Researcher: What surface does this nanobody cover on its target, a YbaB/EbfC DNA-binding family protein from Nocardia?

The target is: MSEQQGPVEWTASSRDGSITVRTTEQGLPRGIAIEPAELRRDPADLAAQVLRLCKQAANRAGVARREQLTAAGMAPEMLALLGLPTQEQVAGQELADEEEYEDQPRSWLREV

The starting binder is: QVQLVESGGALVQPGGSLRLSCAASGRDSYIIITRWYRQAPGKEREWVAYIRSGGSRKLYEDSVKGRFTISRDDARNTVYLQMNSLKPEDTAVYYCAAEAYGDDYSGHYWGQGTQVTVSS

Predicted structure:
Amino acid sequence: MSEQQGPVEWTASSRDGSITVRTTEQGLPRGIAIEPAELRRDPADLAAQVLRLCKQAANRAGVARREQLTAAGMAPEMLALLGLPTQEQVAGQELADEEEYEDQPRSWLREV
Amino acid sequence: QVQLVESGGALVQPGGSLRLSCAASGRDSYIIITRWYRQAPGKEREWVAYIRSGGSRKLYEDSVKGRFTISRDDARNTVYLQMNSLKPEDTAVYYCAAEAYGDDYSGHYWGQGTQVTVSS
Repeated sequence: MSEQQGPVEWTASSRDGSITVRTTEQGLPRGIAIEPAELRRDPADLAAQVLRLCKQAANRAGVARREQLTAAGMAPEMLALLGLPTQEQVAGQELADEEEYEDQPRSWLREV
Repeated sequence: QVQLVESGGALVQPGGSLRLSCAASGRDSYIIITRWYRQAPGKEREWVAYIRSGGSRKLYEDSVKGRFTISRDDARNTVYLQMNSLKPEDTAVYYCAAEAYGDDYSGHYWGQGTQVTVSS
């Protein structure tokens, strides 16, 4: 059909989907989509959120890699040495990242 | 691959209620987040509600807070949107979307939408 693009990509999105990143397995960005309302935020806060989302995408890839290696018989000690996260660790980190970003002002207009 | 199918859209009178369903199917995928969006004719799509797997977090757009409730049935792999106190401005095609990952990918998946019409 018309969907021959099936490259292995990893994605993550902000809480309401207003920012989405697509990355390599290592979290290197291949694309970033930002809805206009997000442009009202402090640019530094927005940039930090993009970086957090790239890391989230890499963490999701790490969980998948951990599951593959577990199925292949790798010992838990070696998995820990490789630094591969568990699903629970990634889920907890994603929730914390959402709260951190949502604590930022939605507009960075300042009164001086 | 994840496939999403919305259902439950109907014509209803103002003040009425509807329950939308978003049924997910597909092998070897873990759904992390499900969101509802809506799009009225001539307008841009807008986010409505969000739920994380396990129900650990639920969020709503301001105009639907207190009227809409998102929930999940893990046994049926289905997310619901209970819509109460419906108003004409809730008229739209409602879409669900999911973030999921599998063995070697993660991605965003969309349903085809279900029409909700609130009219006297």

Modeller: It covers a strand, the loop after it and neighbouring helices rich in charged side chains. All structures and effects on binding here are computed, not measured. Numbering runs sequentially along each chain, without an antibody scheme.

Researcher: After Tyr50Trp in the binder's CDR2, does binding go down?

Modeller: Yes, predicted binding goes down. Tyr50 rests against target Arg15 and Glu98, hydrogen-bonding to the latter. Tryptophan yields no reliable pose, perhaps because it is bulkier and lacks the hydroxyl.

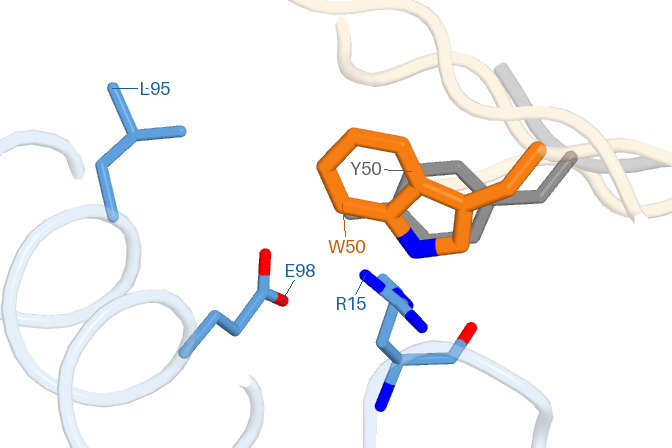
Tyr50Trp is shown with target Arg15, Leu95 and Glu98, with the old side chain gray, the new orange and target residues blue. Throughout, dashed lines are the polar contacts of just the one model drawn; the text follows the consensus of the predictions, so the two can differ.

Researcher: Is the Tyr105Lys version, changed in CDR3, a better binder than the parent, our best design so far?

Modeller: No, they are predicted to be on par. Tyrosine only grazes target Glu9 and Trp10, and lysine brushes these and Val8, so little seems at stake.

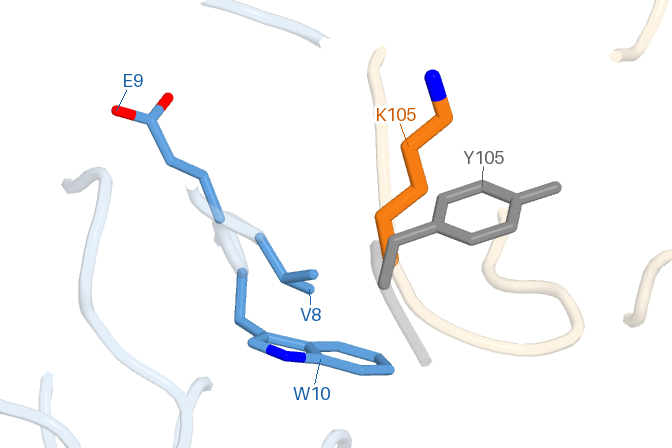
Tyr105Lys is shown with target Val8, Glu9 and Trp10.

Researcher: Does Tyr101Phe in CDR3 favour or disfavour binding?

Modeller: It does neither in the prediction. The hydrogen bond to target Gln87 goes, but the ring stays against Trp10 and adds Val63, suggesting the hydroxyl is dispensable. Binder Arg57 also gains a salt bridge to target Asp103. The parent stays unchanged.

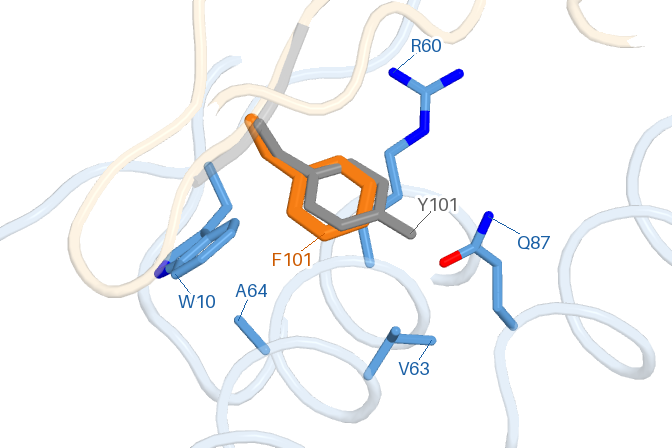
Tyr101Phe is shown with target Trp10, Val63 and Gln87.

Researcher: Does Arg57Tyr in CDR2 render the binder less effective?

Modeller: No, it is modelled as more effective and becomes the parent. Tyrosine keeps the contact with target Leu95 but gives up salt bridges to target Glu98 and Glu99, while binder His108 loses its hydrogen bond to target Thr11. A ring may suit the hydrophobic leucine well enough to outweigh these losses.

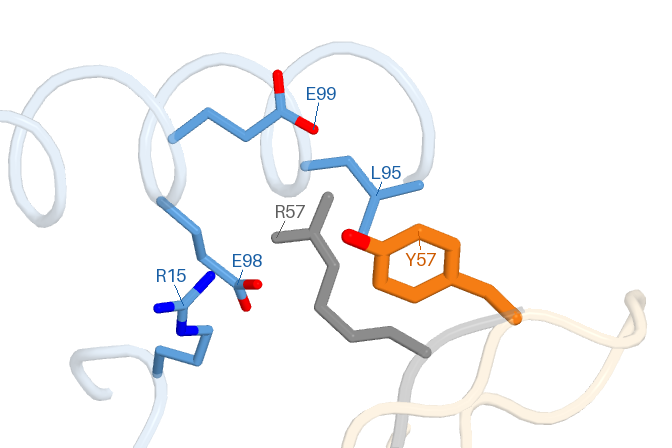
Arg57Tyr is shown with target Leu95, Glu98 and Glu99.

Researcher: Does Arg35Asn in CDR1 improve affinity?

Modeller: No, predicted affinity drops sharply. Arg35 hydrogen-bonds to the target loop's backbone at Ser14 and Arg15 and lies against Asp16. Asparagine, probably too short to do the same, gives no trustworthy pose.

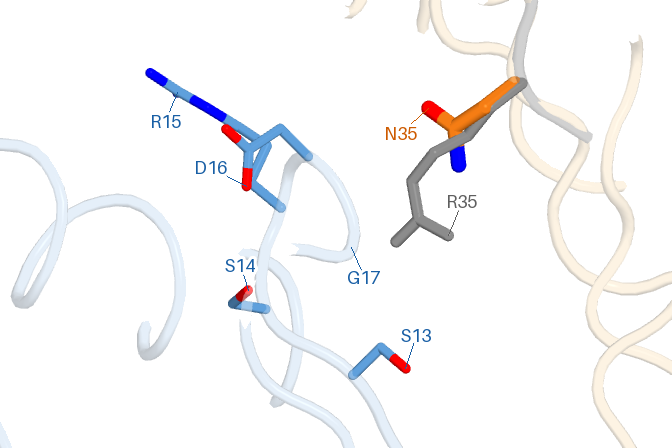
Arg35Asn is laid onto the parent's pose beside target Ser14, Arg15 and Asp16.

Researcher: After Arg35Gln, does binding go down?

Modeller: Yes, computed binding falls. The binder adopts a different pose, where glutamine hydrogen-bonds to target Thr11 and touches Arg22 in place of arginine's loop contacts.

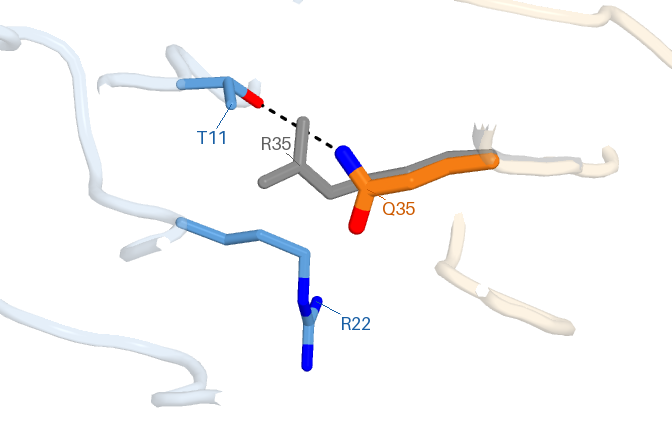
Arg35Gln is shown with target Thr11 and Arg22, the parent laid onto the new pose.

Researcher: Is the Tyr57Phe version a better binder than the parent?

Modeller: No, it is predicted to be far poorer, with no dependable pose. Only a hydroxyl is removed, and Tyr57's packing against target Leu95 doesn't explain so large a loss.

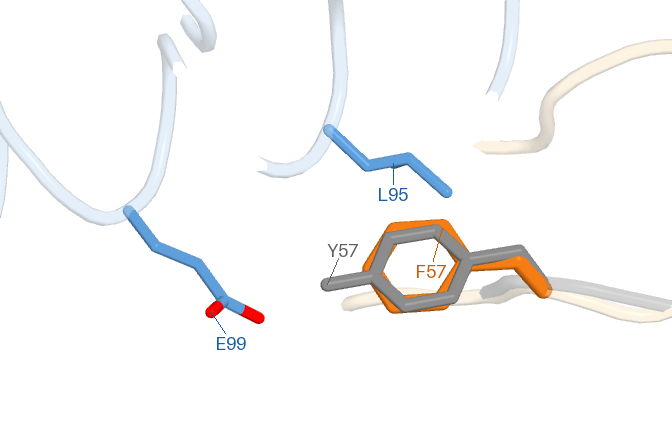
Tyr57Phe is laid onto the parent's pose beside target Leu95 and Glu99.

Researcher: Comment on whether Ile33Leu in CDR1 favours or disfavours binding.

Modeller: It favours predicted binding and is carried forward. Both isomers only skim target Arg60, so the contacts leave the gain unexplained.

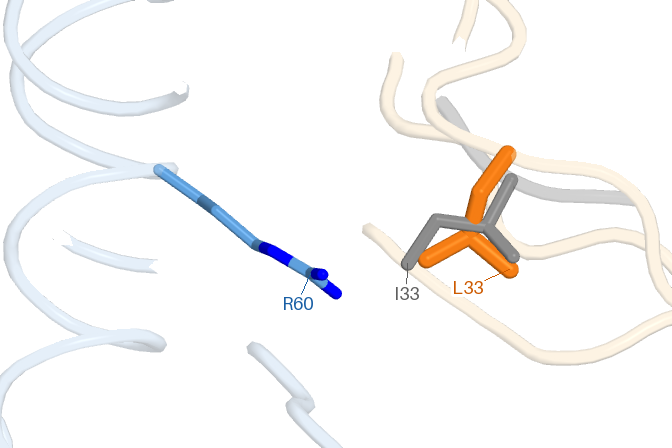
Ile33Leu is shown with target Arg60.

Researcher: Does Arg52Lys in CDR2 make the binder less effective?

Modeller: Yes, it is expected to be much less effective. Lysine keeps the salt bridges to target Glu94 and Glu98 and avoids the like charge of Arg60, but loses arginine's packing against Glu94 and Leu95. Binder Glu99 gains a hydrogen bond to target Ser13. Charge alone seems insufficient, and arginine's broad, flat tip may matter.

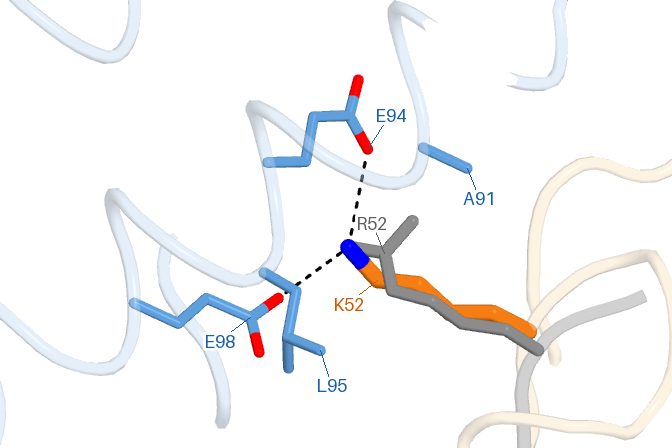
Arg52Lys is shown with target Glu94, Leu95 and Glu98.

Researcher: Does Ser53Gly in CDR2 improve affinity?

Modeller: Yes, predicted affinity improves, making this the parent. Neither residue steadily contacts the target, but the pose shifts, perhaps because glycine frees the backbone. Binder Arg35 gains a salt bridge to target Glu98, moves a hydrogen bond from the backbone of Arg15 to that of Ser13, and leans on Arg15 instead of Asp16. Binder Tyr30 leaves target Gln87.

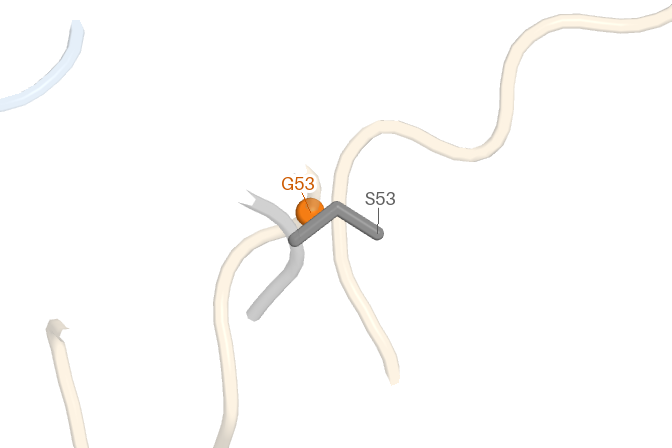
Ser53Gly is shown with no target residue close enough to draw.

Researcher: After Gly102Tyr in CDR3, does binding go down?

Modeller: Yes, modelled binding declines. Either residue just brushes target Pro7, so the contacts offer no clear reason.

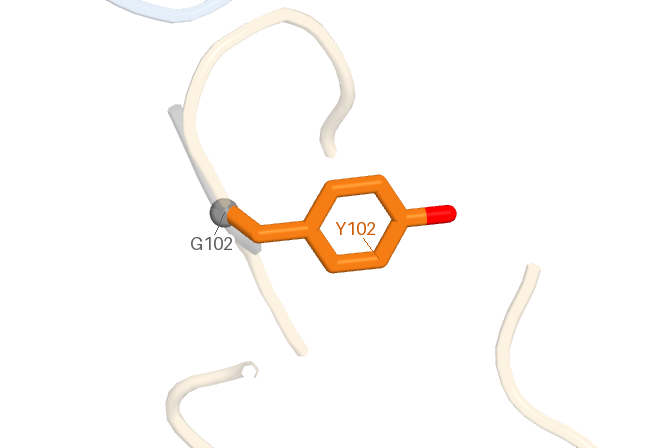
Gly102Tyr is shown with no target residue close enough to draw.

Researcher: Is the Arg35Tyr version a better binder than the parent?

Modeller: No, it is computed to be far poorer, and its placement is uncertain. A neutral ring presumably cannot replace both arginine's salt bridge to target Glu98 and its hydrogen bonds to the Ser13 and Ser14 backbone.

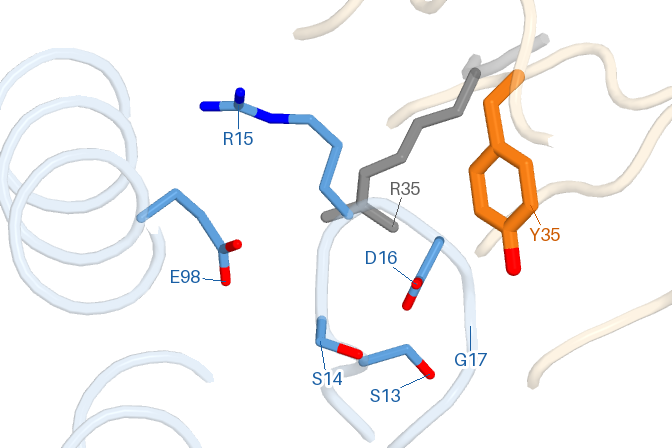
Arg35Tyr is shown with target Ser13, Ser14, Arg15 and Glu98.

Researcher: Does Leu33Gly favour or disfavour binding?

Modeller: It strongly disfavours predicted binding. Leucine's light contacts with target Arg60 and Glu94 vanish and the pose shifts. Binder Tyr30 picks up target Glu67 and Gln87, but binder Arg35 loses target Ser13 and Glu98, and binder Tyr37 loses its hydrogen bond to target Arg15. Leucine may brace the neighbouring interface.

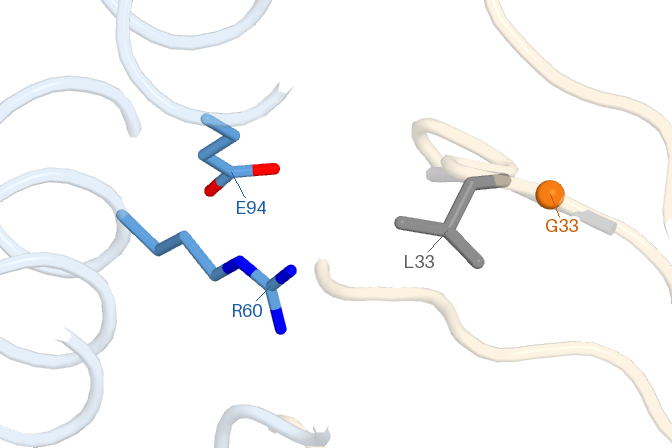
Leu33Gly is shown with target Arg60 and Glu94.

Researcher: Does Arg35Gln render the present parent less effective?

Modeller: Yes, far less effective in this round's prediction, with no convincing pose. Glutamine is shorter and uncharged, so it probably cannot link the target's loop to its helix at Glu98 as arginine does.

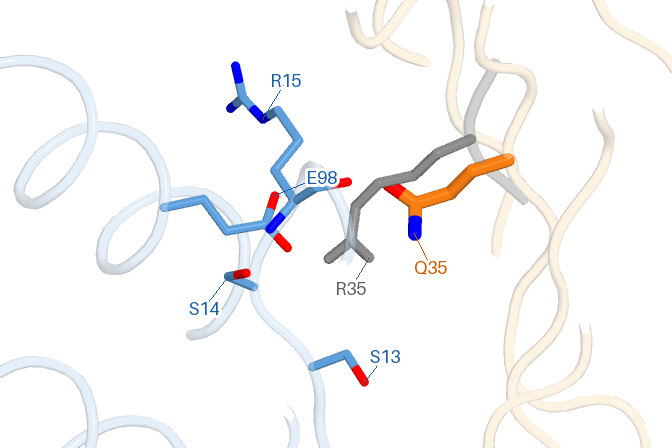
Arg35Gln is shown with target Ser13, Ser14, Arg15 and Glu98.

Researcher: Does Gly107Tyr in CDR3 improve affinity?

Modeller: No, expected affinity drops. Glycine's backbone hydrogen bond to target Thr11 gives way to a glancing contact, although binder Tyr105 and Ser106 gain contacts with target Glu9. The ring may hinder a close approach to that part of the strand.

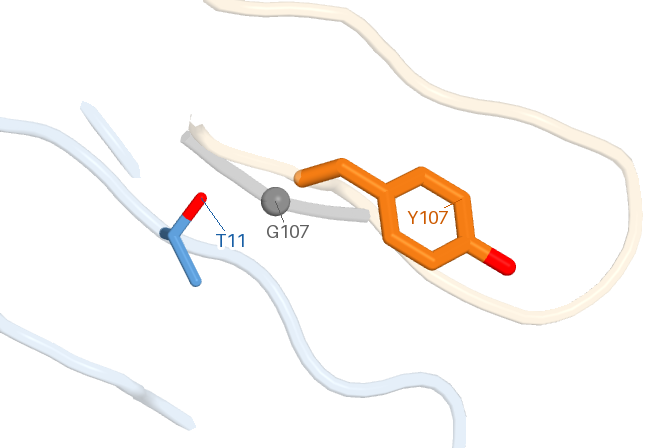
Gly107Tyr is shown with target Thr11.

Researcher: After the Leu59Asn mutation in CDR2, does binding go down?

Modeller: No, predicted binding stays level, and the parent keeps leucine. Packing against target Leu95, Glu98 and Glu99 disappears, so it seems dispensable. Binder Tyr50 moves its packing from target Glu98 to Leu95, possibly compensating, while binder Arg35 loses its hydrogen bond to target Ser13.

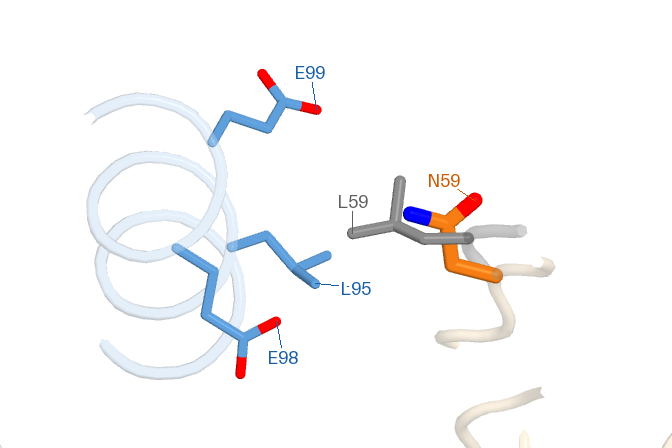
Leu59Asn is shown with target Leu95, Glu98 and Glu99.

Researcher: Is the Ser106Arg version, changed in CDR3, a better binder than the parent?

Modeller: No, it is predicted to be far poorer. Serine nestles against target Pro7 and Trp10 and hydrogen-bonds to both backbone and side chain of Thr11. Arginine gives no reliable pose and is probably too large for this spot.

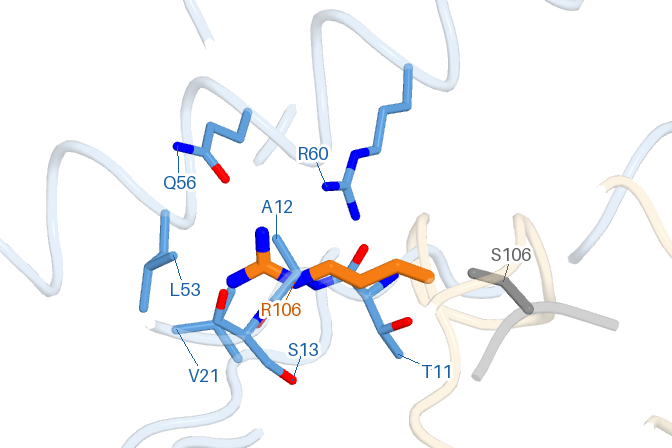
Ser106Arg is laid onto the parent's pose beside target Thr11, Ala12, Ser13 and Arg60.

Researcher: Which design ranks highest overall?

Modeller: Ile33Leu+Ser53Gly+Arg57Tyr, which has a confidently modelled interface and is predicted to bind far better than the start.

Its sequence is: QVQLVESGGALVQPGGSLRLSCAASGRDSYIILTRWYRQAPGKEREWVAYIRGGGSYKLYEDSVKGRFTISRDDARNTVYLQMNSLKPEDTAVYYCAAEAYGDDYSGHYWGQGTQVTVSS

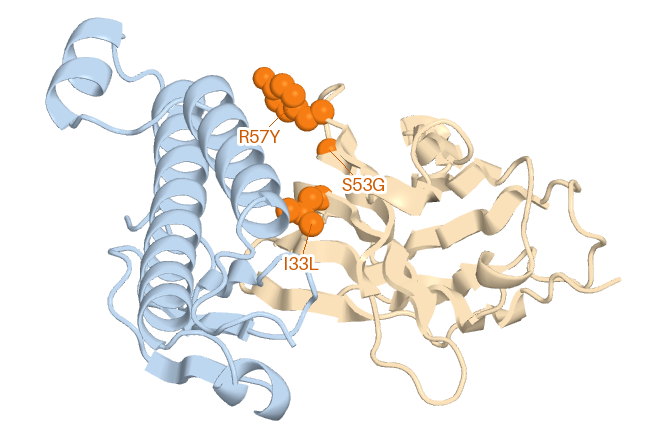
The final complex has the target pale blue, the binder pale orange and side chains differing from the start as orange spheres.

Researcher: What does this target want from a binder?

Modeller: The predictions favour arginine at binder position 35, joining the target's loop backbone to Glu98, and at 52, combining packing with a salt bridge to target Glu94. Along that same helix they favour tyrosine at binder positions 50 and 57. Against the target strand they favour small residues, Ser106 and Gly107, that hydrogen-bond to target Thr11, while either tyrosine or phenylalanine at binder position 101 covers target Trp10. Binder Leu33 and Gly53 are preferred despite little or no direct contact, and positions 59 and 105 tolerate the mutations tried.

They argue against asparagine, glutamine or tyrosine at binder position 35, glycine at 33, and added bulk at 50, 102, 106 or 107. Even conservative swaps need care, since Arg52Lys and Tyr57Phe both carry large predicted costs.